# Nanobody mutations against a bacterial N-acetyltransferase domain protein

This site on a bacterial N-acetyltransferase domain-containing protein poses a problem of mixed chemistry. Nonpolar isoleucine, phenylalanine and leucine side chains share the surface with an arginine and a partly polar helix. A binder has to cover the oily parts while replacing the hydrogen bonds that the polar groups otherwise make with water.

Target sequence: MARDRLPVRSLREEDLAAVVRIDRKLTGFDRSAYYAAKFREVLVESGIRVSLVAEEDGIVNGFIMARVDFGEFGQVETSAVIDTIGVHPAFGGSGIGHALLSQLLLNLSTLQVETVLVQLSQENFTLQRFLHARGFVQSQRLVLAREIR

Starting nanobody: QVQLQESGGGLVQAGGSLRLSCAASGSLSKYALVGWYRQAPGKEREFVAGILIGGGTDYADSVKGRFTISRDNAKNTVYLQMNSLKPEDTAVYYCAVSRDIPRGRIKLAAEDYEYWGQGTQVTVSS

This is the structural model for those sequences.
Amino acid sequence: MARDRLPVRSLREEDLAAVVRIDRKLTGFDRSAYYAAKFREVLVESGIRVSLVAEEDGIVNGFIMARVDFGEFGQVETSAVIDTIGVHPAFGGSGIGHALLSQLLLNLSTLQVETVLVQLSQENFTLQRFLHARGFVQSQRLVLAREIR
Amino acid sequence: QVQLQESGGGLVQAGGSLRLSCAASGSLSKYALVGWYRQAPGKEREFVAGILIGGGTDYADSVKGRFTISRDNAKNTVYLQMNSLKPEDTAVYYCAVSRDIPRGRIKLAAEDYEYWGQGTQVTVSS
């Protein structure tokens, strides 16, 4: 029998309801349409799957959704993008976020992915602190925007 | 959805070589892993070799040094070069693909592979 450790597994299509539920607890909003489109993107359109959930006793309590691109642009560097991370608020501080990210990083390393990127709001200090503690640093890229009327 | 077709099997004398091919009907770039497995009569299907989309490989101990897995992305084909064949290598050889490697390992349980080929017979006579 497997050792007693937090079970992290691949994201499945049937996890959509759990992910939306966790996100609603975190944000206060129903973003079902966003996640439905994102699931299609990461499970069907991208091909290679790296997204993960944390499941315990049949209940999903956390997720990390990411994409990876293997050189479709003639680039010499392979990179991944983390789209979203969420942990059910009742399980904050339980190590679920760390377990999800650690497994993702291991999987990306095994696939020889060289860089993982994430974009987040400047005001999301909690996520910024979490990622910084786990080796993420501000990139050297600027994002510039111009409004189109 | 991909269909896999193995070829290159046959009868060969001990010490000989064969090259197996696994041709995919669609792009293999959608799969993290291609694996070769084999099954002898009366035995369970066993891992032979695997190759990741990034190029990493792994082999069963019984074939290390004798077998080489490789891929040609332009042809959507994965090869298994089998040298120094032994009668113990006699089996039906299958290729399979997986879209993920959730534990960060090349060897997966057989039920974790998403699609399997039909198999090609390799017979090594003494």
């Amino acid at each position: 029998m497997a050792r007693d450790r937090l079970p992290v597994r691949s994201l499945r299509e049937e996890d959509l309801a759990a992910v939306v539920r966790i996100d609603r607890k975190l944000t206060g909003f129903d973003r079902s349409a966003y996640y439905a489109a994102k699931f299609r993107e990461v499970l069907v359109e991208s091909g290679i799957r790296v997204s993960l959930v944390a499941e315990e006793d049949g209940i999903v309590n956390g997720f990390i959704m990411a994409r990876v691109d293997f050189g479709e642009f003639g680039q010499v560097e392979t990179s991944a993008v983390i789209d979203t991370i969420g942990v059910h608020p009742a399980f904050g501080g339980s190590g679920i976020g760390h377990a999800l990210l650690s497994q993702l990083l291991l999987n990306l390393s095994t696939l020889q992915v060289e860089t993982v990127l994430v974009q987040l709001s400047q005001e999301n200090f909690t996520l910024q602190r979490f990622l910084h503690a786990r080796g993420f640093v501000q990139s050297q890229r600027l994002v510039l925007a111009r409004e189109i009327r | 959805q991909v269909q896999l077709q193995e070829s290159g099997g046959g009868l060969v004398q001990a010490g000989g070589s064969l090259r197996l091919s696994c041709a995919a009907s669609g792009s293999l770039s959608k799969y993290a892993l291609v694996g070769w497995y084999r099954q002898a009569p009366g035995k369970e299907r066993e891992f032979v070799a695997g190759i990741l989309i990034g190029g990493g490989t792994d082999y069963a101990d019984s074939v290390k040094g004798r077998f080489t897995i490789s891929r040609d992305n332009a042809k959507n084909t994965v090869y298994l070069q089998m040298n120094s064949l032994k009668p113990e290598d006699t089996a039906v050889y299958y290729c399979a693909v997986s879209r993920d490697i959730p534990r960060g390992r090349i060897k997966l349980a057989a039920e974790d592979y998403e699609y399997w080929g039909q198999g090609t017979q390799v017979t090594v006579s003494s």

Every structure and outcome here reflects how a prediction model sees the interface, and none comes from an experiment.

At the start, the binder's K30 and A32 in CDR1 rest on target G47 and I48, respectively. In CDR2, L52 meets target T110, and I53 covers target I48 and F70. In CDR3, R99 and D100 lie against target R49, while the backbone of I101, P102 and G104 hydrogen-bonds to the target helix bearing Q103, N107 and T110. Each variant is made from the best design so far, the working design, and compared with it.

## K to D at position 30, L to V at 52, R to Y at 103

This variant, with a mutation in each CDR, ranks better and becomes the working design. Binder D30 stays on target G47, and the shorter V52 lies against target L111 instead of T110. Binder Y103 gives up the arginine's hydrogen bond to the backbone of target V8 and only grazes the surface, while I101 gains packing against target N107. A closer fit along the helix may explain the gain, but no single mutation can be credited.

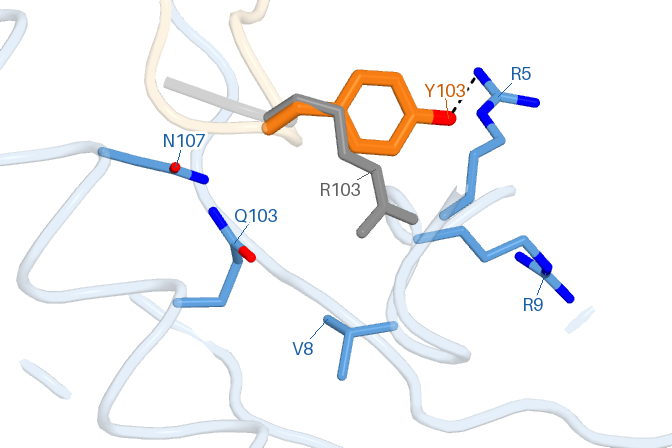
R to Y at binder position 103, with the old side chain gray, the new one orange, and target residues including V8, Q103 and N107 blue. Here and below, any dashes link polar atoms that lie close in one sampled model; only those that persist from model to model count as bonds in the text.

## D to H at position 30, R to D at 99, G to T at 104

The variant is far inferior by the score and is discarded. The model cannot place it reliably, so only the old contacts offer clues. Binder D30 touches target G47. R99 pairs backbone to backbone with target R49, lies against it despite their like charges, and hydrogen-bonds to the target G47 backbone. Binder G104 bonds to target N107 and T110. Aspartate may be too short to stand in for arginine, and threonine may crowd the helix.

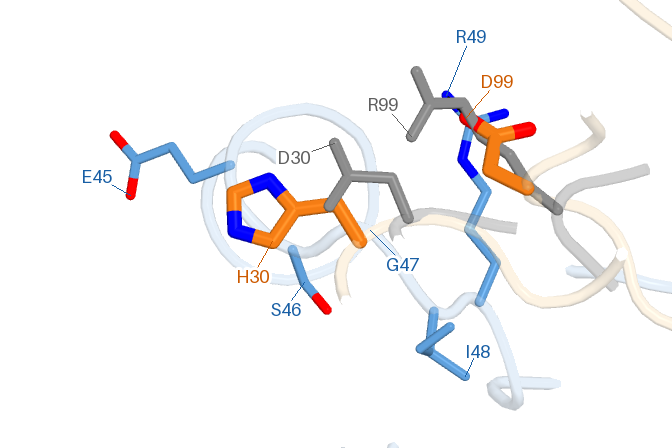
R to D at binder position 99 and D to H at 30, beside the target stretch from E45 to R49.

## S to R at position 29, G to F at 54, G to E at 55

This combination ranks worse, so the working design stays. In CDR2, F54 turns the glycine's glancing contact into packing against target V68, F70, T78, L111 and Q112. Binder R29 and E55 remain peripheral, like the residues they replace, and the salt bridge from binder E114 to target R49 disappears. The added nonpolar contact apparently does not make up for the other changes.

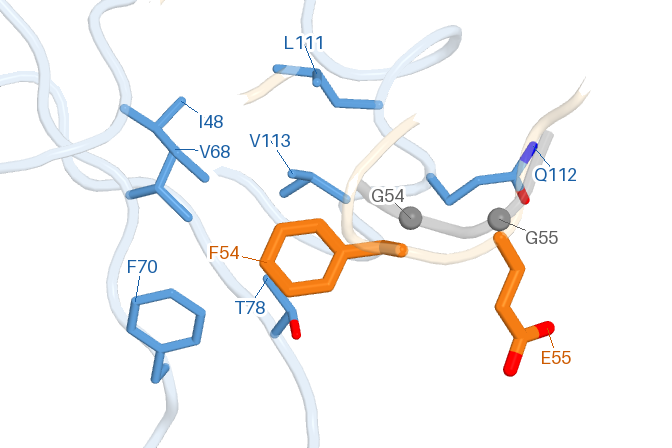
G to F at binder position 54 and G to E at 55, near target V68, F70, T78, L111 and Q112.

## I to E at position 53, G to D at 54, R to Y at 99

By the model, this variant is much less likely to bind, and it is dropped. No dependable pose emerges. Binder I53 normally covers target I48 and F70, with G54 close to target F70 and L111, so carboxylates here would probably shed water with little in return. The loss of the R99 side chain may also contribute.

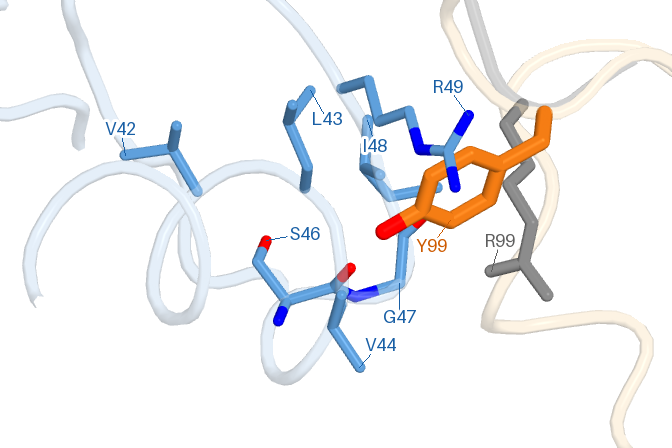
R to Y at binder position 99, with the variant laid onto the working design's pose near target G47, I48 and R49.

## Y to G at position 31, R to Y at 99, D to N at 112

The variant underperforms badly in silico and is not kept. Binder Y99 retains the backbone pairing with target R49 but loses the packing against it and the bond to target G47. Binder G31 loses a light touch on target I48, and I101 stops packing against target N107. Position 112 in CDR3 has no stable contact before or after. Backbone pairing alone may therefore be insufficient at 99, although the other mutations could also disturb the loops.

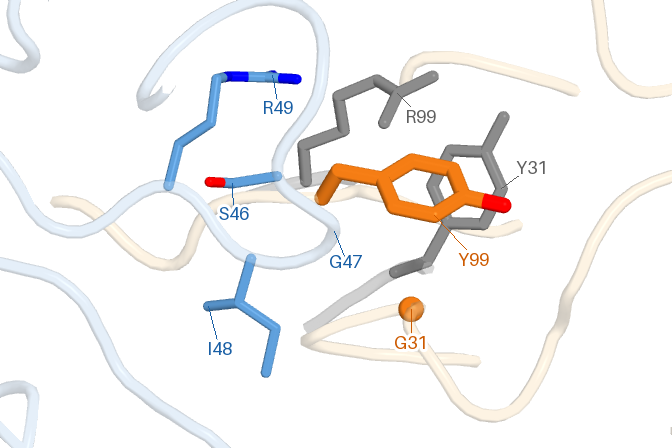
R to Y at binder position 99 and Y to G at 31, with target S46, G47, I48 and R49.

## V to I at position 52, G to D at 104

This pair ranks far worse and is set aside. The prediction gives no trustworthy complex. In the working design, binder V52 sits against target L111, and the G104 backbone reaches target N107 and T110. Glycine allows a close approach that a charged side chain could obstruct, though the extra methyl group at 52 may matter too.

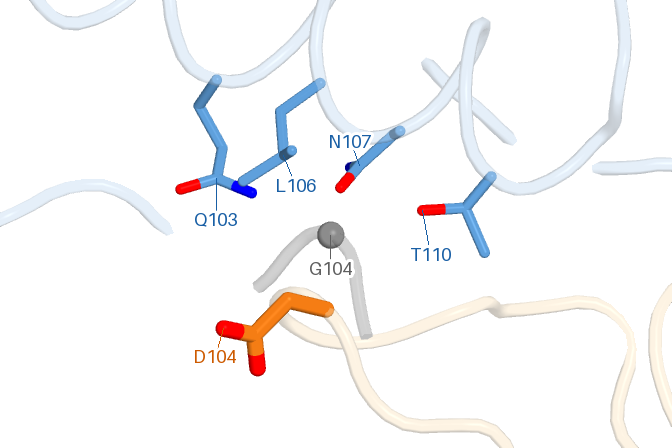
G to D at binder position 104, beside target Q103, L106, N107 and T110.

## D to Y at position 30, Y to R at 31, P to N at 102

The result is greatly inferior by the score, and the working design is unchanged. Binder Y30 loses the aspartate's contact with target G47, which R31 only brushes. Where P102 made backbone hydrogen bonds to target Q103 and N107, N102 hardly reaches N107. Binder R99 also loses its bond to target G47. Proline may help hold CDR3 in shape, but its effect cannot be separated from the CDR1 mutations.

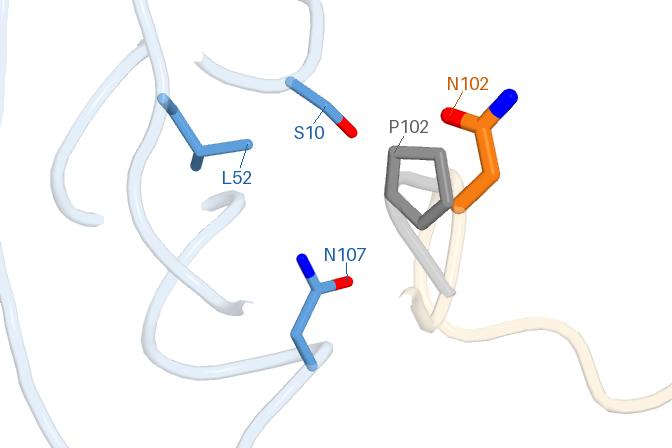
P to N at binder position 102, with target S10, L52 and N107.

## D to R at position 30, Y to G at 103

This variant ranks about the same and is not adopted. Binder R30 stays on target G47 and adds a hydrogen bond to the target E45 backbone. The backbone of binder G103 bonds to target Q103, and binder V52 and I106 gain packing against target T110. However, I101 and P102 lose their backbone bonds to the helix, so gains and losses plausibly cancel.

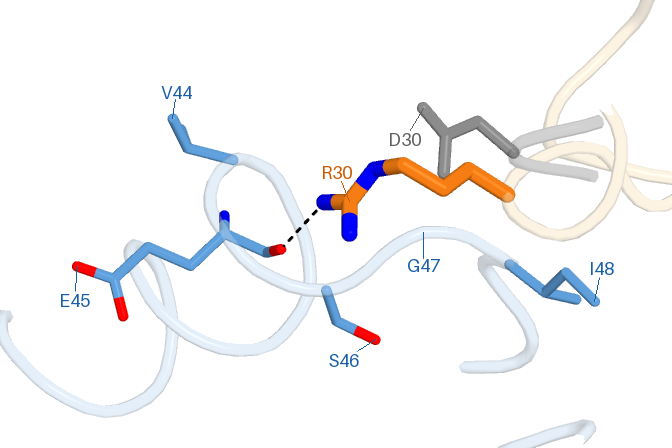
D to R at binder position 30, near target E45, G47 and I48.

## I to V at position 53, E to S at 111

The variant is roughly level by the score, and neither mutation is carried forward. Binder V53 covers target I48 and F70 as isoleucine does, which suggests that a slightly smaller branched side chain suits this nonpolar patch. Position 111 in CDR3 makes no lasting contact as either residue.

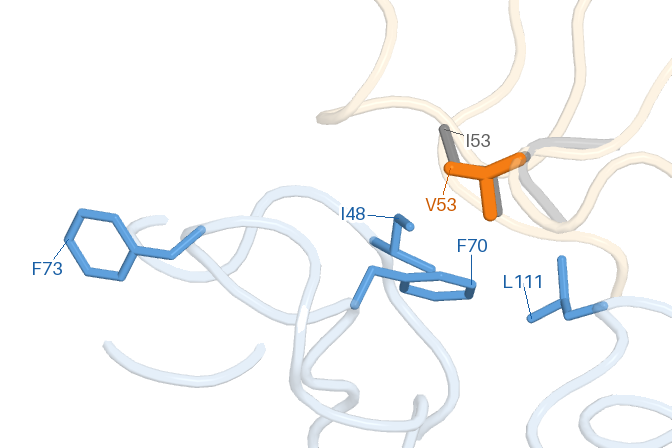
I to V at binder position 53, with target I48, F70, F73 and L111.

## Y to P at position 31, V to I at 52

The model rates this variant far less likely to bind, so it is rejected. Its position on the target is uncertain. Binder Y31 only skims target I48, but proline could distort CDR1. I52 again appears in a large loss, which hints at limited room beside target L111. Since the starting leucine is the same size, any such problem is more likely one of shape than of bulk.

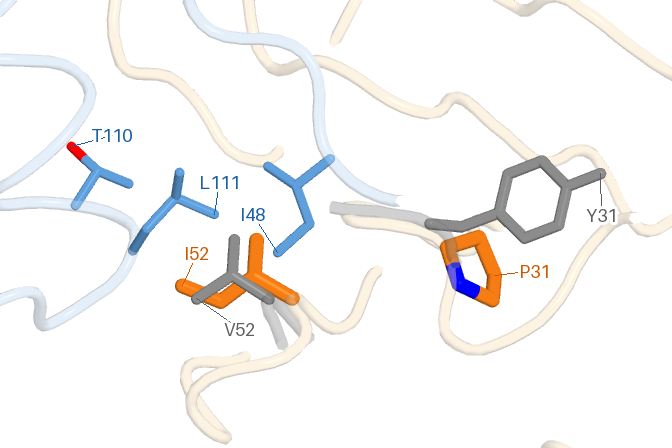
V to I at binder position 52 and Y to P at 31, with target I48, T110 and L111.

## D to V at position 30, G to Q at 104

This pair underperforms by a wide margin in silico and is discarded. No reliable pose is available. Valine removes the binder's charge beside target G47, while glutamine adds a long side chain where G104 approaches target N107 and T110. Threonine, aspartate and glutamine at 104 all accompany large losses, consistent with a need for glycine, though none is tested alone.

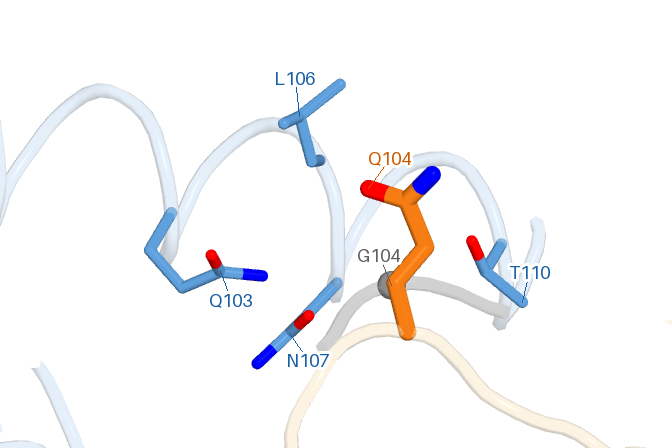
G to Q at binder position 104, beside target Q103, L106, N107 and T110.

## S to L at position 29, A to L at 32, G to V at 54

The variant ranks much worse and is not retained. The model does not settle on a binding arrangement. Each mutation enlarges a small binder residue: S29 is near target I48, A32 rests on it, and G54 borders target F70, L111 and Q112. Crowding or loop strain is a reasonable inference, even though the new side chains match the patch's nonpolar character.

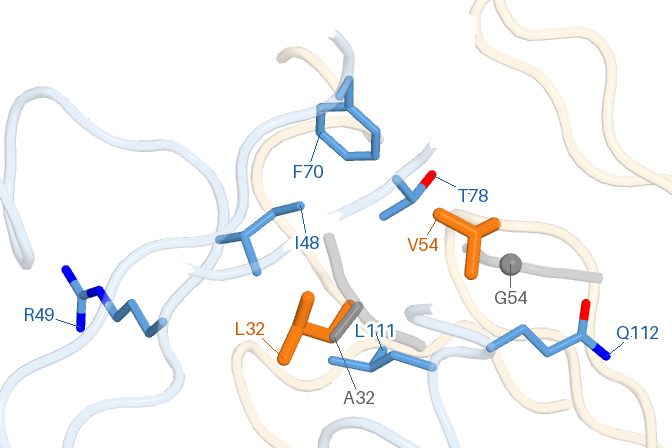
G to V at binder position 54 and A to L at 32, near target I48, F70, L111 and Q112.

## R to Y at position 99, Y to V at 103

These CDR3 mutations give a variant that is far inferior by the score, and both are dropped. Its contacts cannot be assigned with confidence. Binder Y103 has little contact and gave way to glycine in a variant that held its rank. The likelier cause is thus the loss of R99 beside target G47 and R49, although valine could also strain the loop.

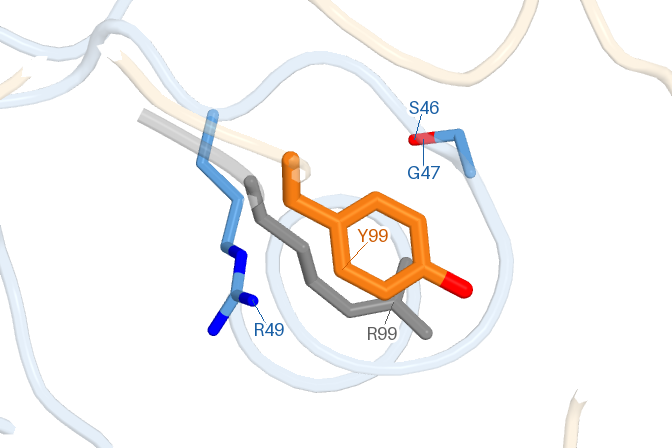
R to Y at binder position 99, with target S46, G47 and R49.

## Y to G at position 31, R to T at 99

By the model, this variant is much less likely to bind, and the working design stands. It has no convincing pose. Threonine lacks the reach of binder R99 toward target G47 and R49, and glycine at 31 may loosen CDR1 near target I48. Acidic, aromatic and small polar replacements at 99 all coincide with large losses, always alongside other mutations.

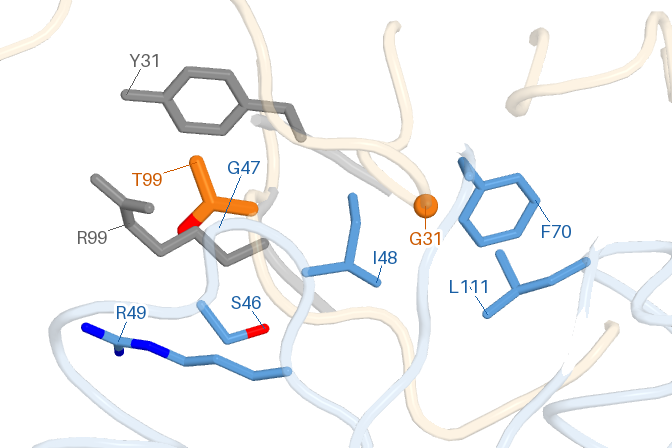
R to T at binder position 99 and Y to G at 31, laid onto the working design's pose near target G47, I48 and R49.

## G to K at position 56, Y to S at 103

This variant outperforms the working design in silico and replaces it. In CDR2, where G56 only grazed target Q112, K56 lies against it and forms a backbone hydrogen bond, and the neighboring G55 gains one too. Binder S103 trades the tyrosine's faint contacts for a backbone bond to target Q103, and binder V52 and I106 settle against target T110. Binder A32 loses its packing on target I48, and E114 loses its salt bridge to target R49. Closer engagement of the helix and target Q112 seems to outweigh these losses, though neither mutation is isolated.

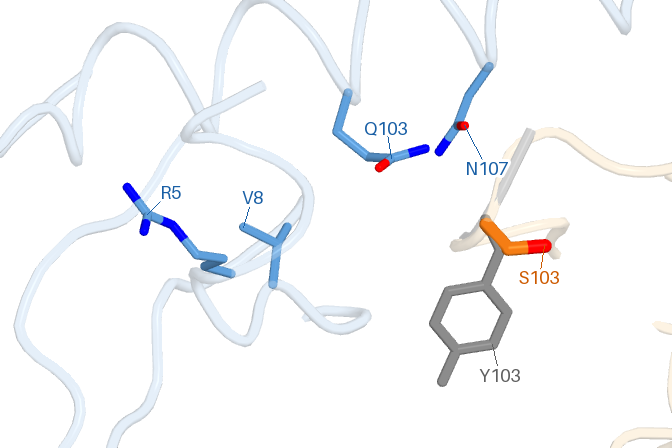
Y to S at binder position 103, with target R5, V8, Q103 and N107.

## The resulting design

The best design overall carries K to D at position 30, L to V at 52, G to K at 56 and R to S at 103. It ranks far better than the start, and its interface is predicted with confidence.

Final sequence: QVQLQESGGGLVQAGGSLRLSCAASGSLSDYALVGWYRQAPGKEREFVAGIVIGGKTDYADSVKGRFTISRDNAKNTVYLQMNSLKPEDTAVYYCAVSRDIPSGRIKLAAEDYEYWGQGTQVTVSS

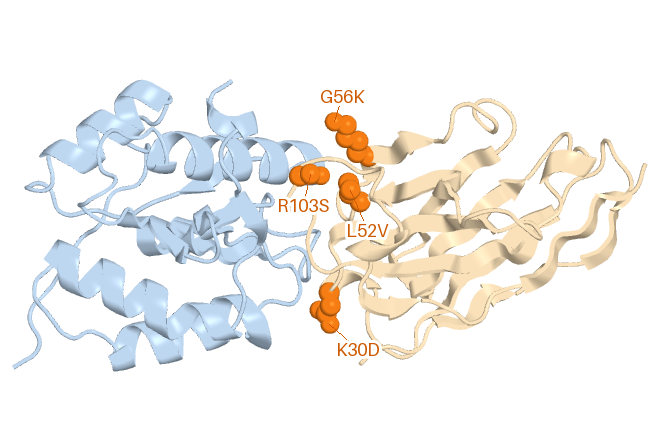
The whole final complex, with the target pale blue, the binder pale orange and the side chains that differ from the start as orange spheres.

## What this target wants from a binder

The predictions favor an interface carried largely by CDR3. Binder R99 and D100 lie against target R49, with D100 also bonding to target S10. Nonpolar I101 and I106 pack against the target helix, while the binder backbone from 101 to 104 hydrogen-bonds to it. Arginine at 99, proline at 102 and glycine at 104 appear worth preserving, and a small residue such as serine suits 103.

In CDR2, the model favors valine at 52 against target T110 and L111, and isoleucine or valine at 53 over target I48 and F70. The best design also has glycine at 55 and lysine at 56 beside target Q112. Position 30 in CDR1 appears to accept either charge.

The predictions argue against replacing binder R99, adding a side chain at 104, placing acids at 53 and 54, or adding bulk at 32 and 54. Variants that replace Y31 or put isoleucine at 52 also rank far worse. All these warnings come from combined mutations, and the best supported are those at 99 and 104, where chemically different replacements share the same outcome.